Mutating a nanobody against a Deinococcus MerR family regulator

The target was a MerR family transcriptional regulator from Deinococcus: MDYSIDDVTRITGFSKHTLRYYERAGLLDPVDRNPSGHRRYTEMDIGRLTFLGKLRTTGMGIQDMRLYIELLRQGDHTRVDRLMMLENHHQQVLQQIAALQDALKAIEYKIDLYRKTSN

The starting binder was a nanobody of 118 residues: QVKLEESGGGLVQAGGSLRLSCAASGSTFSKYVMGWFRQAPGKEREFVADISDDGSDTYYADSVKGRFTIYRDNYKNTVYLQMNSLKPEDTAVYYCNAFEVFGQPEYWGQGTQVTVSS

This is the structural model for those sequences.
């Protein structure tokens, strides 16, 4: 079960150039190639790219992401370190959710106020 | 939003040199990987060089290694491409590119023409 680079760009939203940069920079492991010489991505590659994208969009800094990827490449003995990083990020995401909920309440108040003055 | 504006292109004789510049405005420049691509008439746009956000890593296409040098000045929000020992096959429109690692979207400049005469 494999995916083309075009499939990966569609699924992940990263351009082909960006995916090639990730390989060169060690942010994505080199992928196998089919008999025609085209890159072949696995479901694991897709899952890893998707997860890293979610970490980034929820506010993980680039340096922390590089450290996480480096720890992952080092293997199973870094599992506790990786867990601690994700636990810290989890708390950061919970704080973001709480802040958005507070902002949503303020927005809802304004909407209700404007509806009443329009009537 | 990032706006990218290339300059420094022109006509030069084979064996000569040019320096391209790409000025960025809008966002924090230091978070972007910067790159150069080129497109000759009738050909696909091809990679030339990249430089990491902190400038510590550079990557080059095999066809330009040893002749071209990419570098950046984060105080001036500018990336440069020093092109030495130019060949007629280097003739192309050169495009500046920027992206944030694991971020979206990717940005492109409008391009600058480089013409190398034999």
């Amino acid at each position: 079960m494999d995916y083309s680079i075009d499939d990966v760009t569609r699924i992940t939203g990263f351009s082909k150039h960006t995916l090639r940069y990730y390989e060169r920079a060690g942010l994505l492991d080199p992928v196998d190639r089919n008999p025609s010489g085209h890159r072949r991505y696995t479901e694991m590659d897709i899952g890893r790219l998707t997860f890293l994208g979610k970490l980034r969009t929820t506010g993980m800094g680039i340096q922390d992401m590089r450290l996480y990827i480096e720890l992952l490449r080092q293997g199973d003995h870094t599992r506790v370190d990786r867990l601690m990083m994700l636990e810290n990020h989890h708390q950061q995401v919970l704080q973001q959710i709480a802040a958005l909920q507070d902002a949503l309440k303020a927005i809802e108040y304004k909407i209700d106020l404007y509806r009443k003055t329009s009537n | 939003q990032v706006k990218l504006e290339e300059s420094g292109g022109g006509l030069v004789q084979a064996g000569g040199s040019l320096r391209l510049s790409c000025a960025a405005s809008g966002s924090t420049f230091s978070k972007y990987v910067m790159g150069w691509f080129r497109q000759a008439p009738g050909k696909e746009r091809e990679f030339v060089a990249d430089i990491s956000d902190d400038g510590s890593d550079t990557y080059y296409a095999d066809s330009v290694k040893g002749r071209f040098t990419i570098y950046r000045d984060n105080y001036k929000n500018t990336v440069y491409l020093q092109m030495n020992s130019l060949k007629p096959e280097d003739t192309a429109v050169y495009y500046c590119n920027a992206f944030e690692v694991f971020g979206q979207p990717e940005y492109w400049g409008q391009g600058t023409q480089v013409t190398v005469s034999s």

Residues are numbered sequentially along each chain, not by an antibody scheme. Every structure and binding effect described here was computed, and none was measured.

The site was mostly helical. In the starting model, the target's Tyr21 lay against binder residues from all three CDR loops: Val33, Asp50, Tyr59 and Phe99. The binder's Phe102, in CDR3, sat among the target's Phe14, Tyr22, Leu27, Leu52, Arg56 and Met65. Salt bridges joined the binder's Asp50 and Glu100 to the target's Arg24 and Arg56, respectively, and the nanobody framework leaned on the target's His17. Each variant was made from the best design so far, the incumbent, and compared with it.

1. With asparagine in place of Phe102, predicted binding to the target was severely impaired. The phenyl ring had occupied a largely hydrophobic pocket, with a backbone hydrogen bond linking the residue to the target's Tyr22. The variant could not be placed reliably on the target, probably because a small polar amide is a poor substitute for a ring in such greasy surroundings. The starting design remained the incumbent.

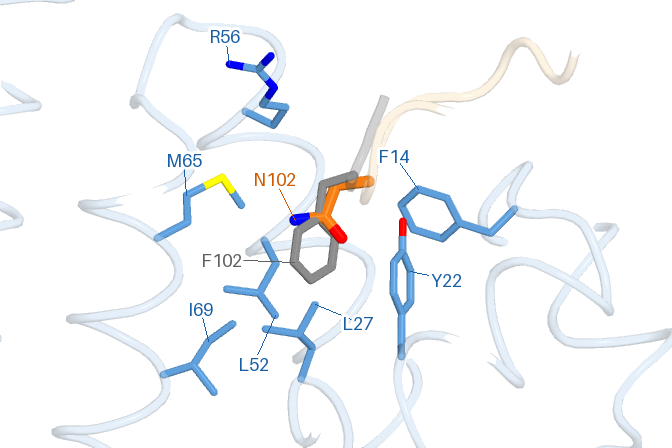
Asparagine (orange) in place of Phe102 (gray), overlaid on the earlier pose, with target residues in blue, including Phe14, Tyr22, Leu52 and Met65. Throughout, dashed lines are the polar contacts of just the one model drawn; the discussion ignores those that don't recur across predictions.

2. After glutamate went in place of Asp53 and serine in place of Gly103, modelled binding improved. In CDR2, Asp53 had only grazed the target's Ile62, whereas glutamate, longer by one methylene, formed a salt bridge with the target's Arg66. Ser103 stayed as peripheral as the glycine. Among other shifts, the binder's Gln104 gained contacts with the target's Thr12 and Gly13, while its Phe47 and Phe99 came off the target's His17. The salt bridge was a plausible cause, though neither mutation was tested alone. Both were carried forward.

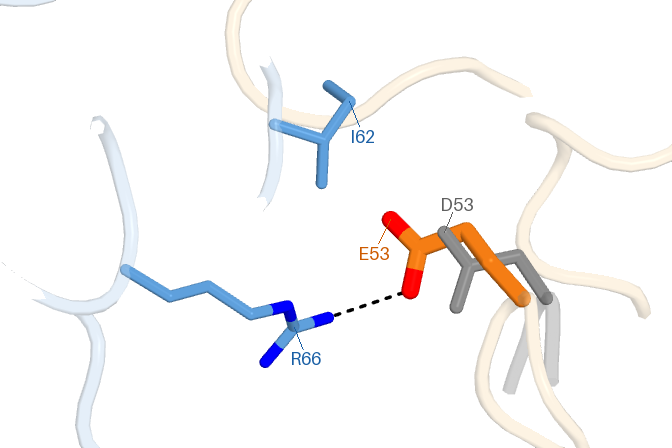
Glutamate in place of Asp53, with the target's Ile62 and Arg66.

3. Glycine in place of Val33, leucine in place of Ser52 and alanine in place of Tyr59 greatly weakened predicted binding. Val33 and Tyr59 had both rested on the target's Tyr21, which Ser52 only brushed. No dependable pose emerged. Trimming two side chains may have left that ring poorly covered, but the damage could not be assigned to any one mutation.

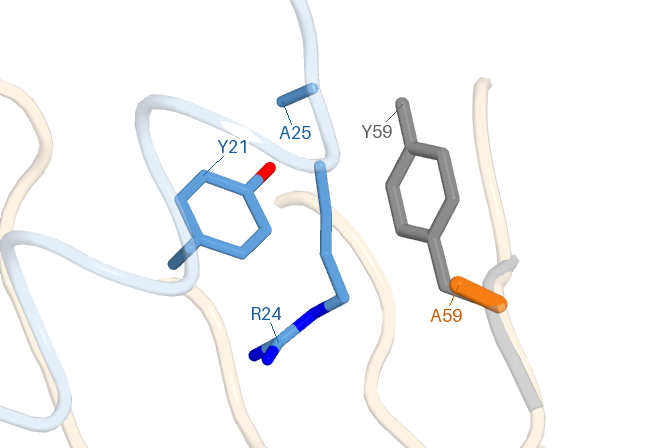
Alanine in place of Tyr59, overlaid on the earlier pose, with the target's Tyr21, Arg24 and Ala25.

4. Asparagine in place of Ser52, when introduced into the incumbent, left computed binding about where it was. The serine had skimmed the target's Tyr21 and Arg66, and the asparagine skimmed only Tyr21. The binder lost some packing at Phe47 and Tyr59 and gained some at Val101. This marginal position seemed to accept either small polar residue, and serine stayed.

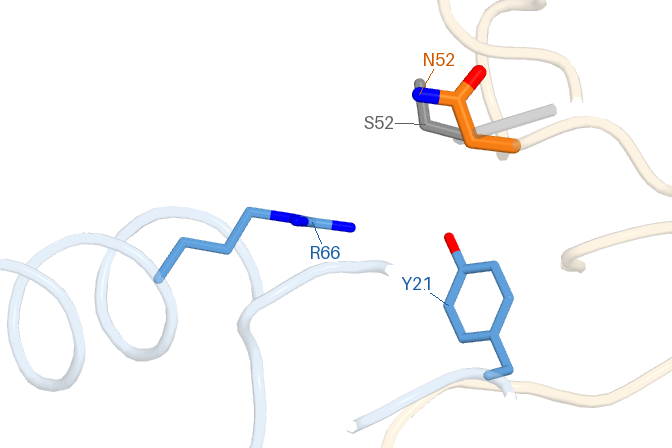
Asparagine in place of Ser52, with the target's Tyr21 and Arg66.

5. The variant with asparagine in place of Asp50, leucine in place of Phe99 and glycine in place of Glu100 was expected to bind far less tightly than the incumbent. The two acids had paired with the target's Arg24 and Arg56, and Phe99 had lain against its Thr18 and Tyr21. Removing both charges and an aromatic ring at once was presumably too much, and the model gave no trustworthy complex.

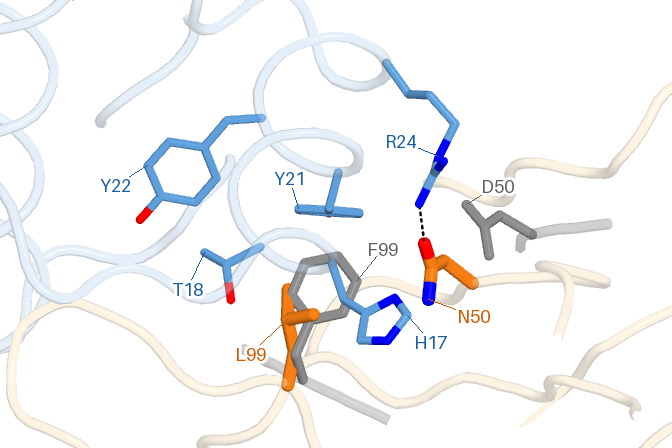
Leucine in place of Phe99 and asparagine in place of Asp50, with the target's His17, Thr18, Tyr21, Tyr22 and Arg24.

6. Methionine in place of Tyr59, serine in place of Phe99 and leucine in place of Phe102 made for a much poorer predicted binder. Two of the original rings had packed against the target's Tyr21, and the third had filled the pocket beside its Tyr22. Without them the nanobody found no convincing position, which suggested that aromatic packing mattered without showing which ring mattered most.

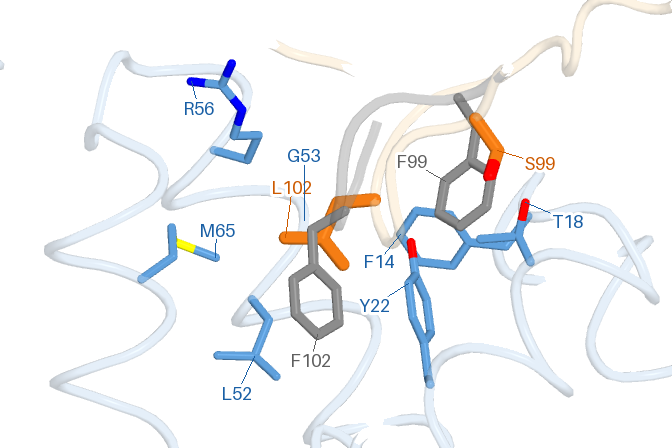
Leucine in place of Phe102 and serine in place of Phe99, overlaid on the earlier pose, with target residues including Phe14, Thr18 and Tyr22.

7. With isoleucine in place of Val101, predicted binding was improved. In the incumbent, this CDR3 valine had packed only against the target's Leu27. Isoleucine kept that contact and also reached the target's Tyr22, Ile62 and Arg66. One extra carbon apparently filled spare room while preserving the branched, hydrophobic character of the side chain. This variant became the incumbent.

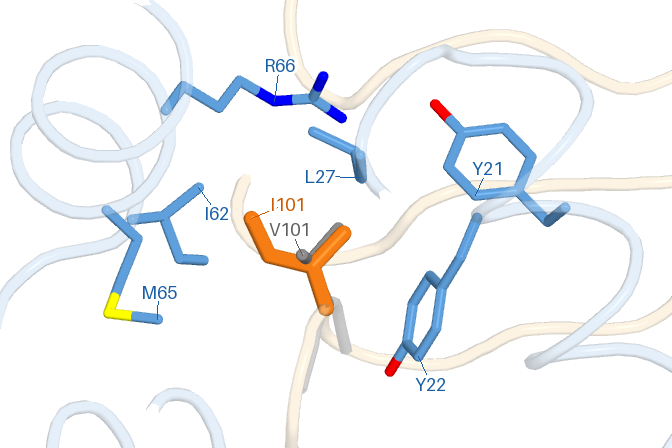
Isoleucine in place of Val101, with target residues including Tyr22, Leu27, Ile62 and Arg66.

8. After lysine went in place of Tyr59, modelled binding was reduced. The CDR2 tyrosine had spread across the target's Tyr21, Arg24 and Ala25, but lysine made only glancing contact with Arg24. The binder's Ile101 also lost its packing on the target's Tyr22. A flexible, positive side chain was probably a poor replacement for a flat ring beside an arginine, and tyrosine stayed.

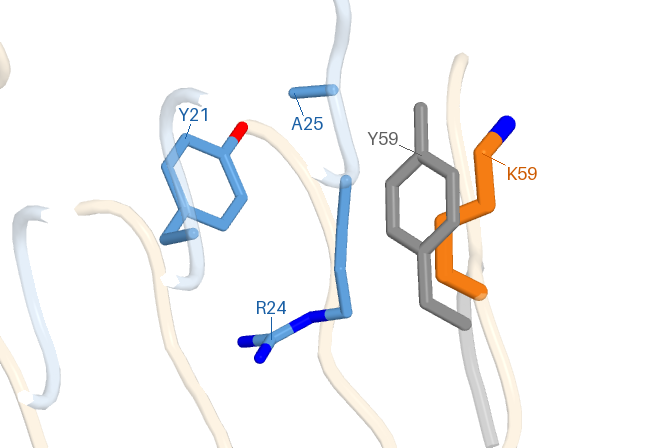
Lysine in place of Tyr59, with the target's Tyr21, Arg24 and Ala25.

9. Lysine in place of Tyr59, now with arginine in place of Gln104, sharply weakened predicted binding. Lys59 packed on the target's Arg24 alone, and Ile101 again came away from the target's Tyr22. Arg104 kept the glutamine's hydrogen bond to the backbone of the target's Thr12 and its packing on Gly13, and added the target's Phe14. These contacts did not explain why the pair fared worse than lysine alone.

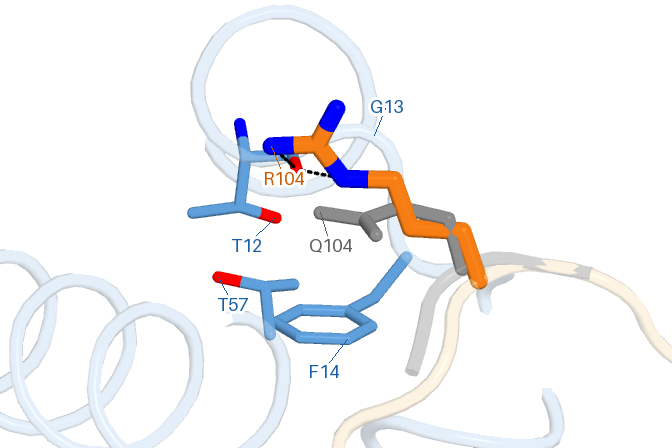
Arginine in place of Gln104, with the target's Thr12, Gly13, Phe14 and Thr57.

10. Glycine in place of Glu53 and aspartate in place of Tyr59, when put into the incumbent, shifted computed binding strongly for the worse. Glycine gave up the salt bridge to the target's Arg66 and the packing on its Ile62. Asp59 formed a new bridge to the target's Arg24 but no longer covered its Tyr21 or Ala25, and several other packing contacts disappeared. The new charge pair evidently did not repay the combined losses.

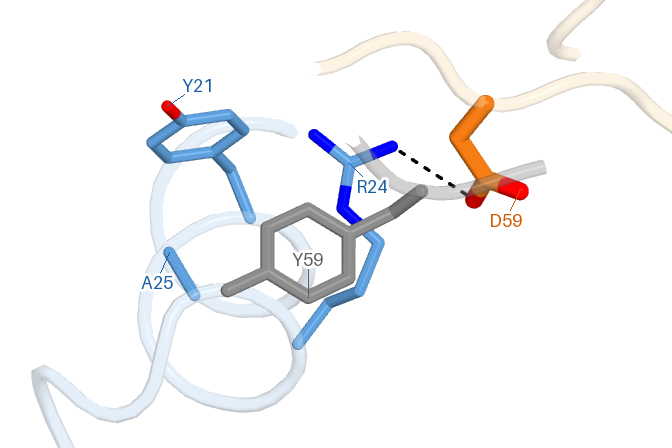
Aspartate in place of Tyr59, with the target's Tyr21, Arg24 and Ala25.

11. The variant with asparagine in place of Ser52, lysine in place of Tyr59 and histidine in place of Asn97 was expected to bind about as tightly as the incumbent. Lys59 packed only on the target's Arg24, and Asn52 remained marginal. His97 lightly touched the target's His17, where Asn97 had made no lasting contact. The companion mutations seemed to offset the cost of lysine, though such faint contacts hardly showed how. None of the three was adopted from this variant.

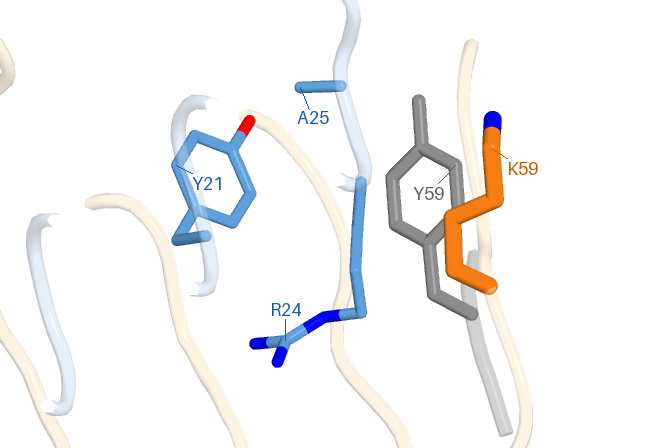
Lysine in place of Tyr59, shown beside the target's Tyr21, Arg24 and Ala25.

12. Histidine in place of Asn97, threonine in place of Ser103 and arginine in place of Gln104 made for a better predicted binder. His97 again brushed the target's His17, and Thr103 sat as loosely as the serine had. Arg104 reproduced the glutamine's contacts with the target's Thr12 and Gly13. With so little change at the interface, the source of the gain was unclear, and no single mutation could take the credit. All three CDR3 mutations were carried forward.

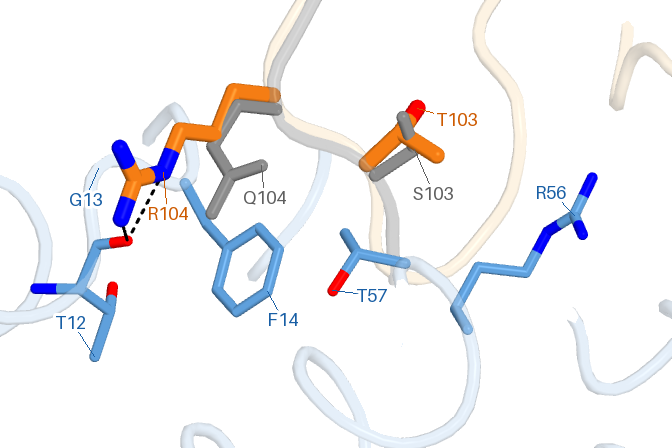
Arginine in place of Gln104 and threonine in place of Ser103, with target residues including Thr12, Gly13, Phe14 and Arg56.

13. With leucine in place of Tyr59, predicted binding was impaired. Leucine met the same target residues, Tyr21, Arg24 and Ala25, so no lost partner accounted for the drop. A broad aromatic face may simply have fitted this stretch of helix more closely than a branched aliphatic group. Tyrosine was retained.

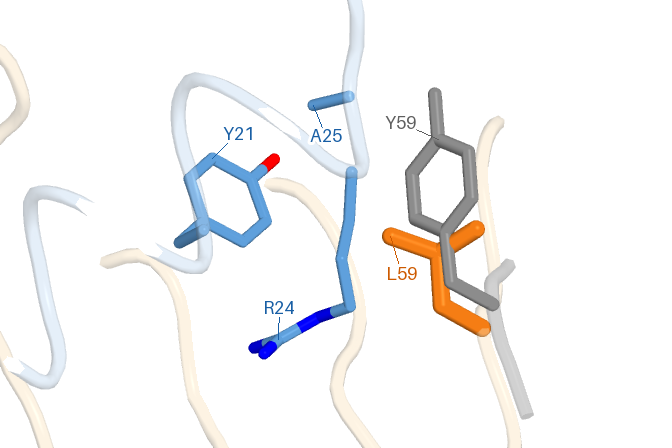
Leucine in place of Tyr59, with the target's Tyr21, Arg24 and Ala25.

14. After proline went in place of Phe99, valine in place of Ile101 and tryptophan in place of Phe102, modelled binding fell steeply. The original residues had covered the target from Thr18 and Tyr21 across to Ile62 and Ile69, and the variant had no reliable pose. Proline may have distorted CDR3, valine undid an earlier gain, and tryptophan may have been too bulky for the pocket, but these effects could not be separated.

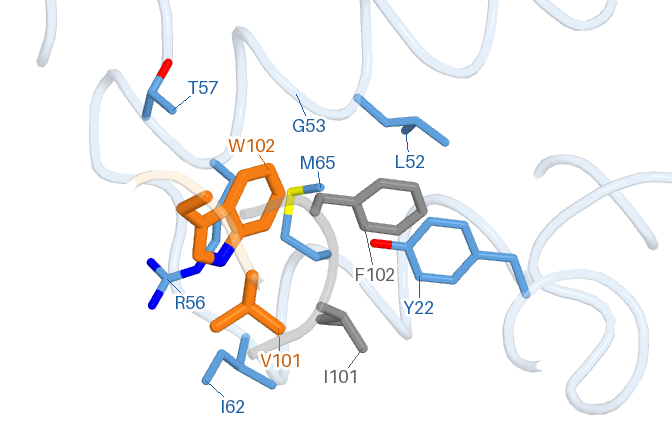
Tryptophan in place of Phe102 and valine in place of Ile101, overlaid on the earlier pose, with target residues including Tyr22, Leu52, Arg56 and Ile62.

15. Leucine in place of Phe102, on its own, greatly weakened predicted binding. It kept the backbone hydrogen bond and still packed on the target's Tyr22, Leu27, Leu52 and Arg56, but lost the target's Phe14, Met65 and Ile69. The binder's Phe47 and Tyr59 also shed contacts. Hydrophobicity alone was apparently not enough, and the pocket seemed to need the size and shape of the ring.

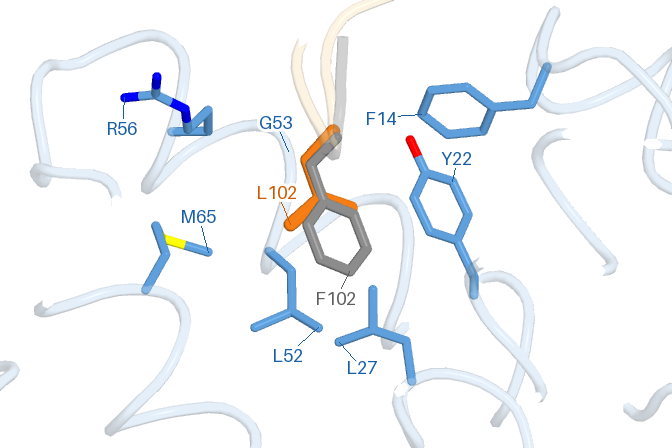
Leucine in place of Phe102, with target residues including Phe14, Tyr22, Leu27, Leu52 and Met65.

16. Threonine in place of Asp50, tyrosine in place of Phe102 and histidine in place of Arg104, when built into the incumbent, shifted computed binding very unfavorably. No credible complex was found. Threonine could not replace the salt bridge to the target's Arg24, tyrosine would have brought a hydroxyl into a mostly nonpolar pocket, and histidine might not have reached the backbone of the target's Thr12. Any of these could have contributed.

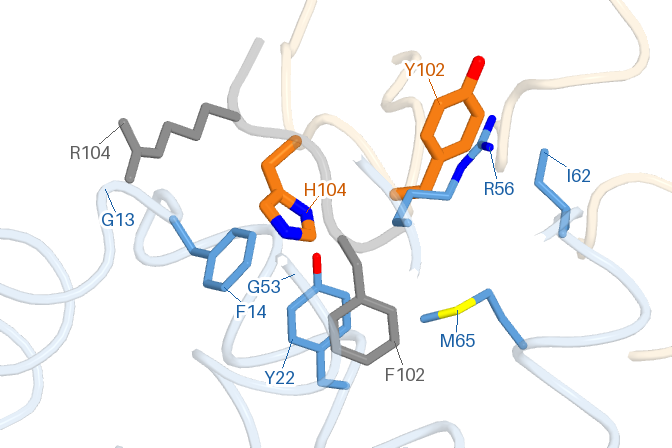
Tyrosine in place of Phe102 and histidine in place of Arg104, overlaid on the earlier pose, with target residues including Gly13, Phe14, Tyr22 and Met65.

17. The variant with tyrosine in place of Ser52, threonine in place of Tyr59 and leucine in place of Phe99 was expected to bind much less tightly than the incumbent. All three positions had bordered the target's Tyr21, and the altered binder could not be positioned with confidence. A new ring at position 52 apparently did not make up for the two removed, and may itself have crowded the interface.

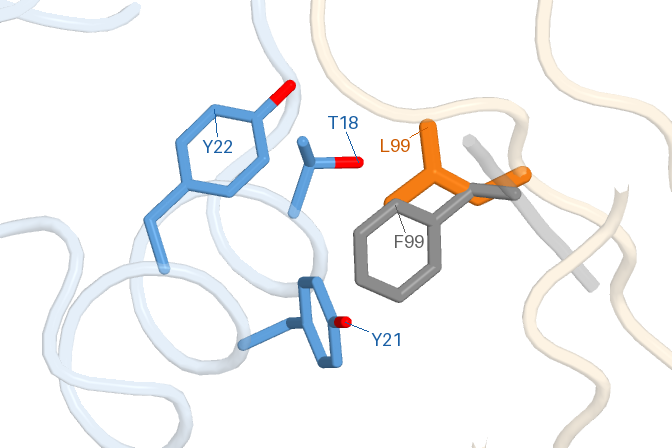
Leucine in place of Phe99, with the target's Thr18, Tyr21 and Tyr22.

18. Arginine in place of Phe102 made for a far poorer predicted binder. Where phenylalanine had nestled against the target's Leu27, Leu52, Met65 and their neighbors, arginine gave no well-defined pose. Burying a positive charge among those side chains, close to the target's own Arg56, was probably too costly.

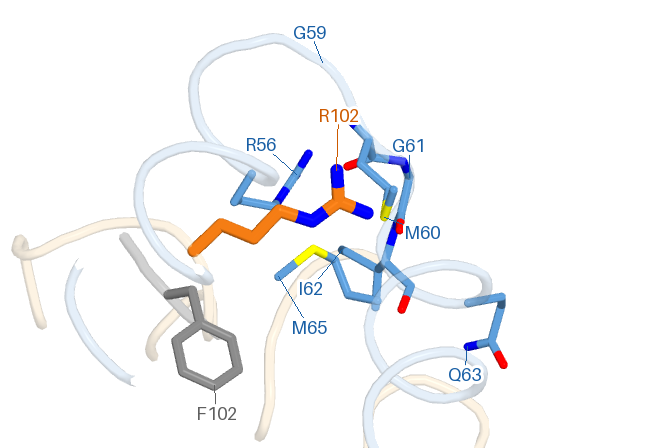
Arginine in place of Phe102, overlaid on the earlier pose, with target residues including Arg56, Met60, Ile62 and Met65.

19. With glutamate in place of Phe102 and lysine in place of Arg104, predicted binding was badly impaired. The binder shifted, and Glu102 lay against the target's Phe14, Gly53 and Thr57, having lost most of the pocket. Lys104 lacked the hydrogen bond to the target's Thr12, and the binder's Asp57 took over from Glu53 as partner to the target's Arg66. A carboxylate avoiding burial could explain the movement, although the two mutations were not separated.

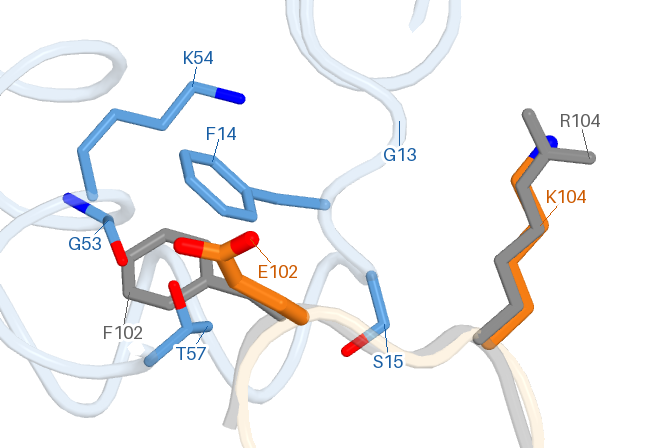
Glutamate in place of Phe102 and lysine in place of Arg104, with the old binder overlaid on the new pose and target residues including Gly13, Phe14, Gly53 and Thr57.

The best design overall was variant 12, which was predicted to bind far better than the start. It carried glutamate in place of Asp53, histidine in place of Asn97, isoleucine in place of Val101, threonine in place of Gly103 and arginine in place of Gln104, and its interface was modelled with confidence.

Its sequence was: QVKLEESGGGLVQAGGSLRLSCAASGSTFSKYVMGWFRQAPGKEREFVADISEDGSDTYYADSVKGRFTIYRDNYKNTVYLQMNSLKPEDTAVYYCHAFEIFTRPEYWGQGTQVTVSS

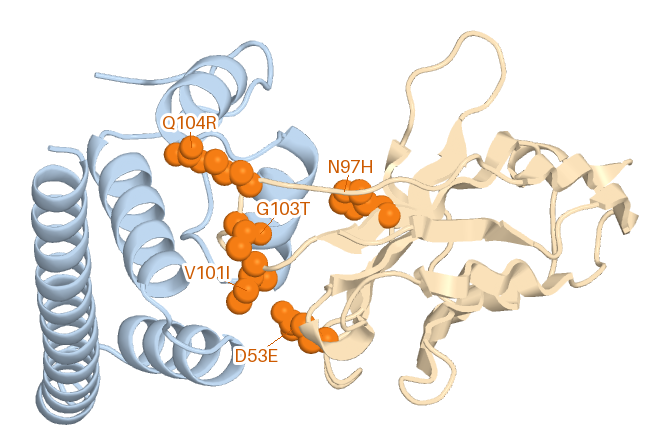
The whole final complex, with the target in pale blue, the binder in pale orange and the side chains that differ from the start as orange spheres.

Above all, the predictions favored phenylalanine at binder position 102, filling the pocket lined by the target's Phe14, Tyr22, Leu27, Leu52, Arg56, Met65 and Ile69. Next to it, they preferred isoleucine to valine at position 101. On the patch around the target's Tyr21 and Arg24, they favored tyrosine at binder position 59 over lysine or leucine. The binder's Val33 and Phe99 also packed there, although they were only ever changed alongside other residues.

Around this core, the favored design matched target arginines with binder acids: Arg24 with Asp50, Arg56 with Glu100 and Arg66 with Glu53. The binder's His97, Thr103 and Arg104 were supported only as a set, while position 52 accepted serine or asparagine. The predictions argued against a smaller, polar or charged residue at position 102, against stripping the rings from around the target's Tyr21, and against combinations that removed those acids. They favored keeping the aromatic core intact and making modest extensions beside it.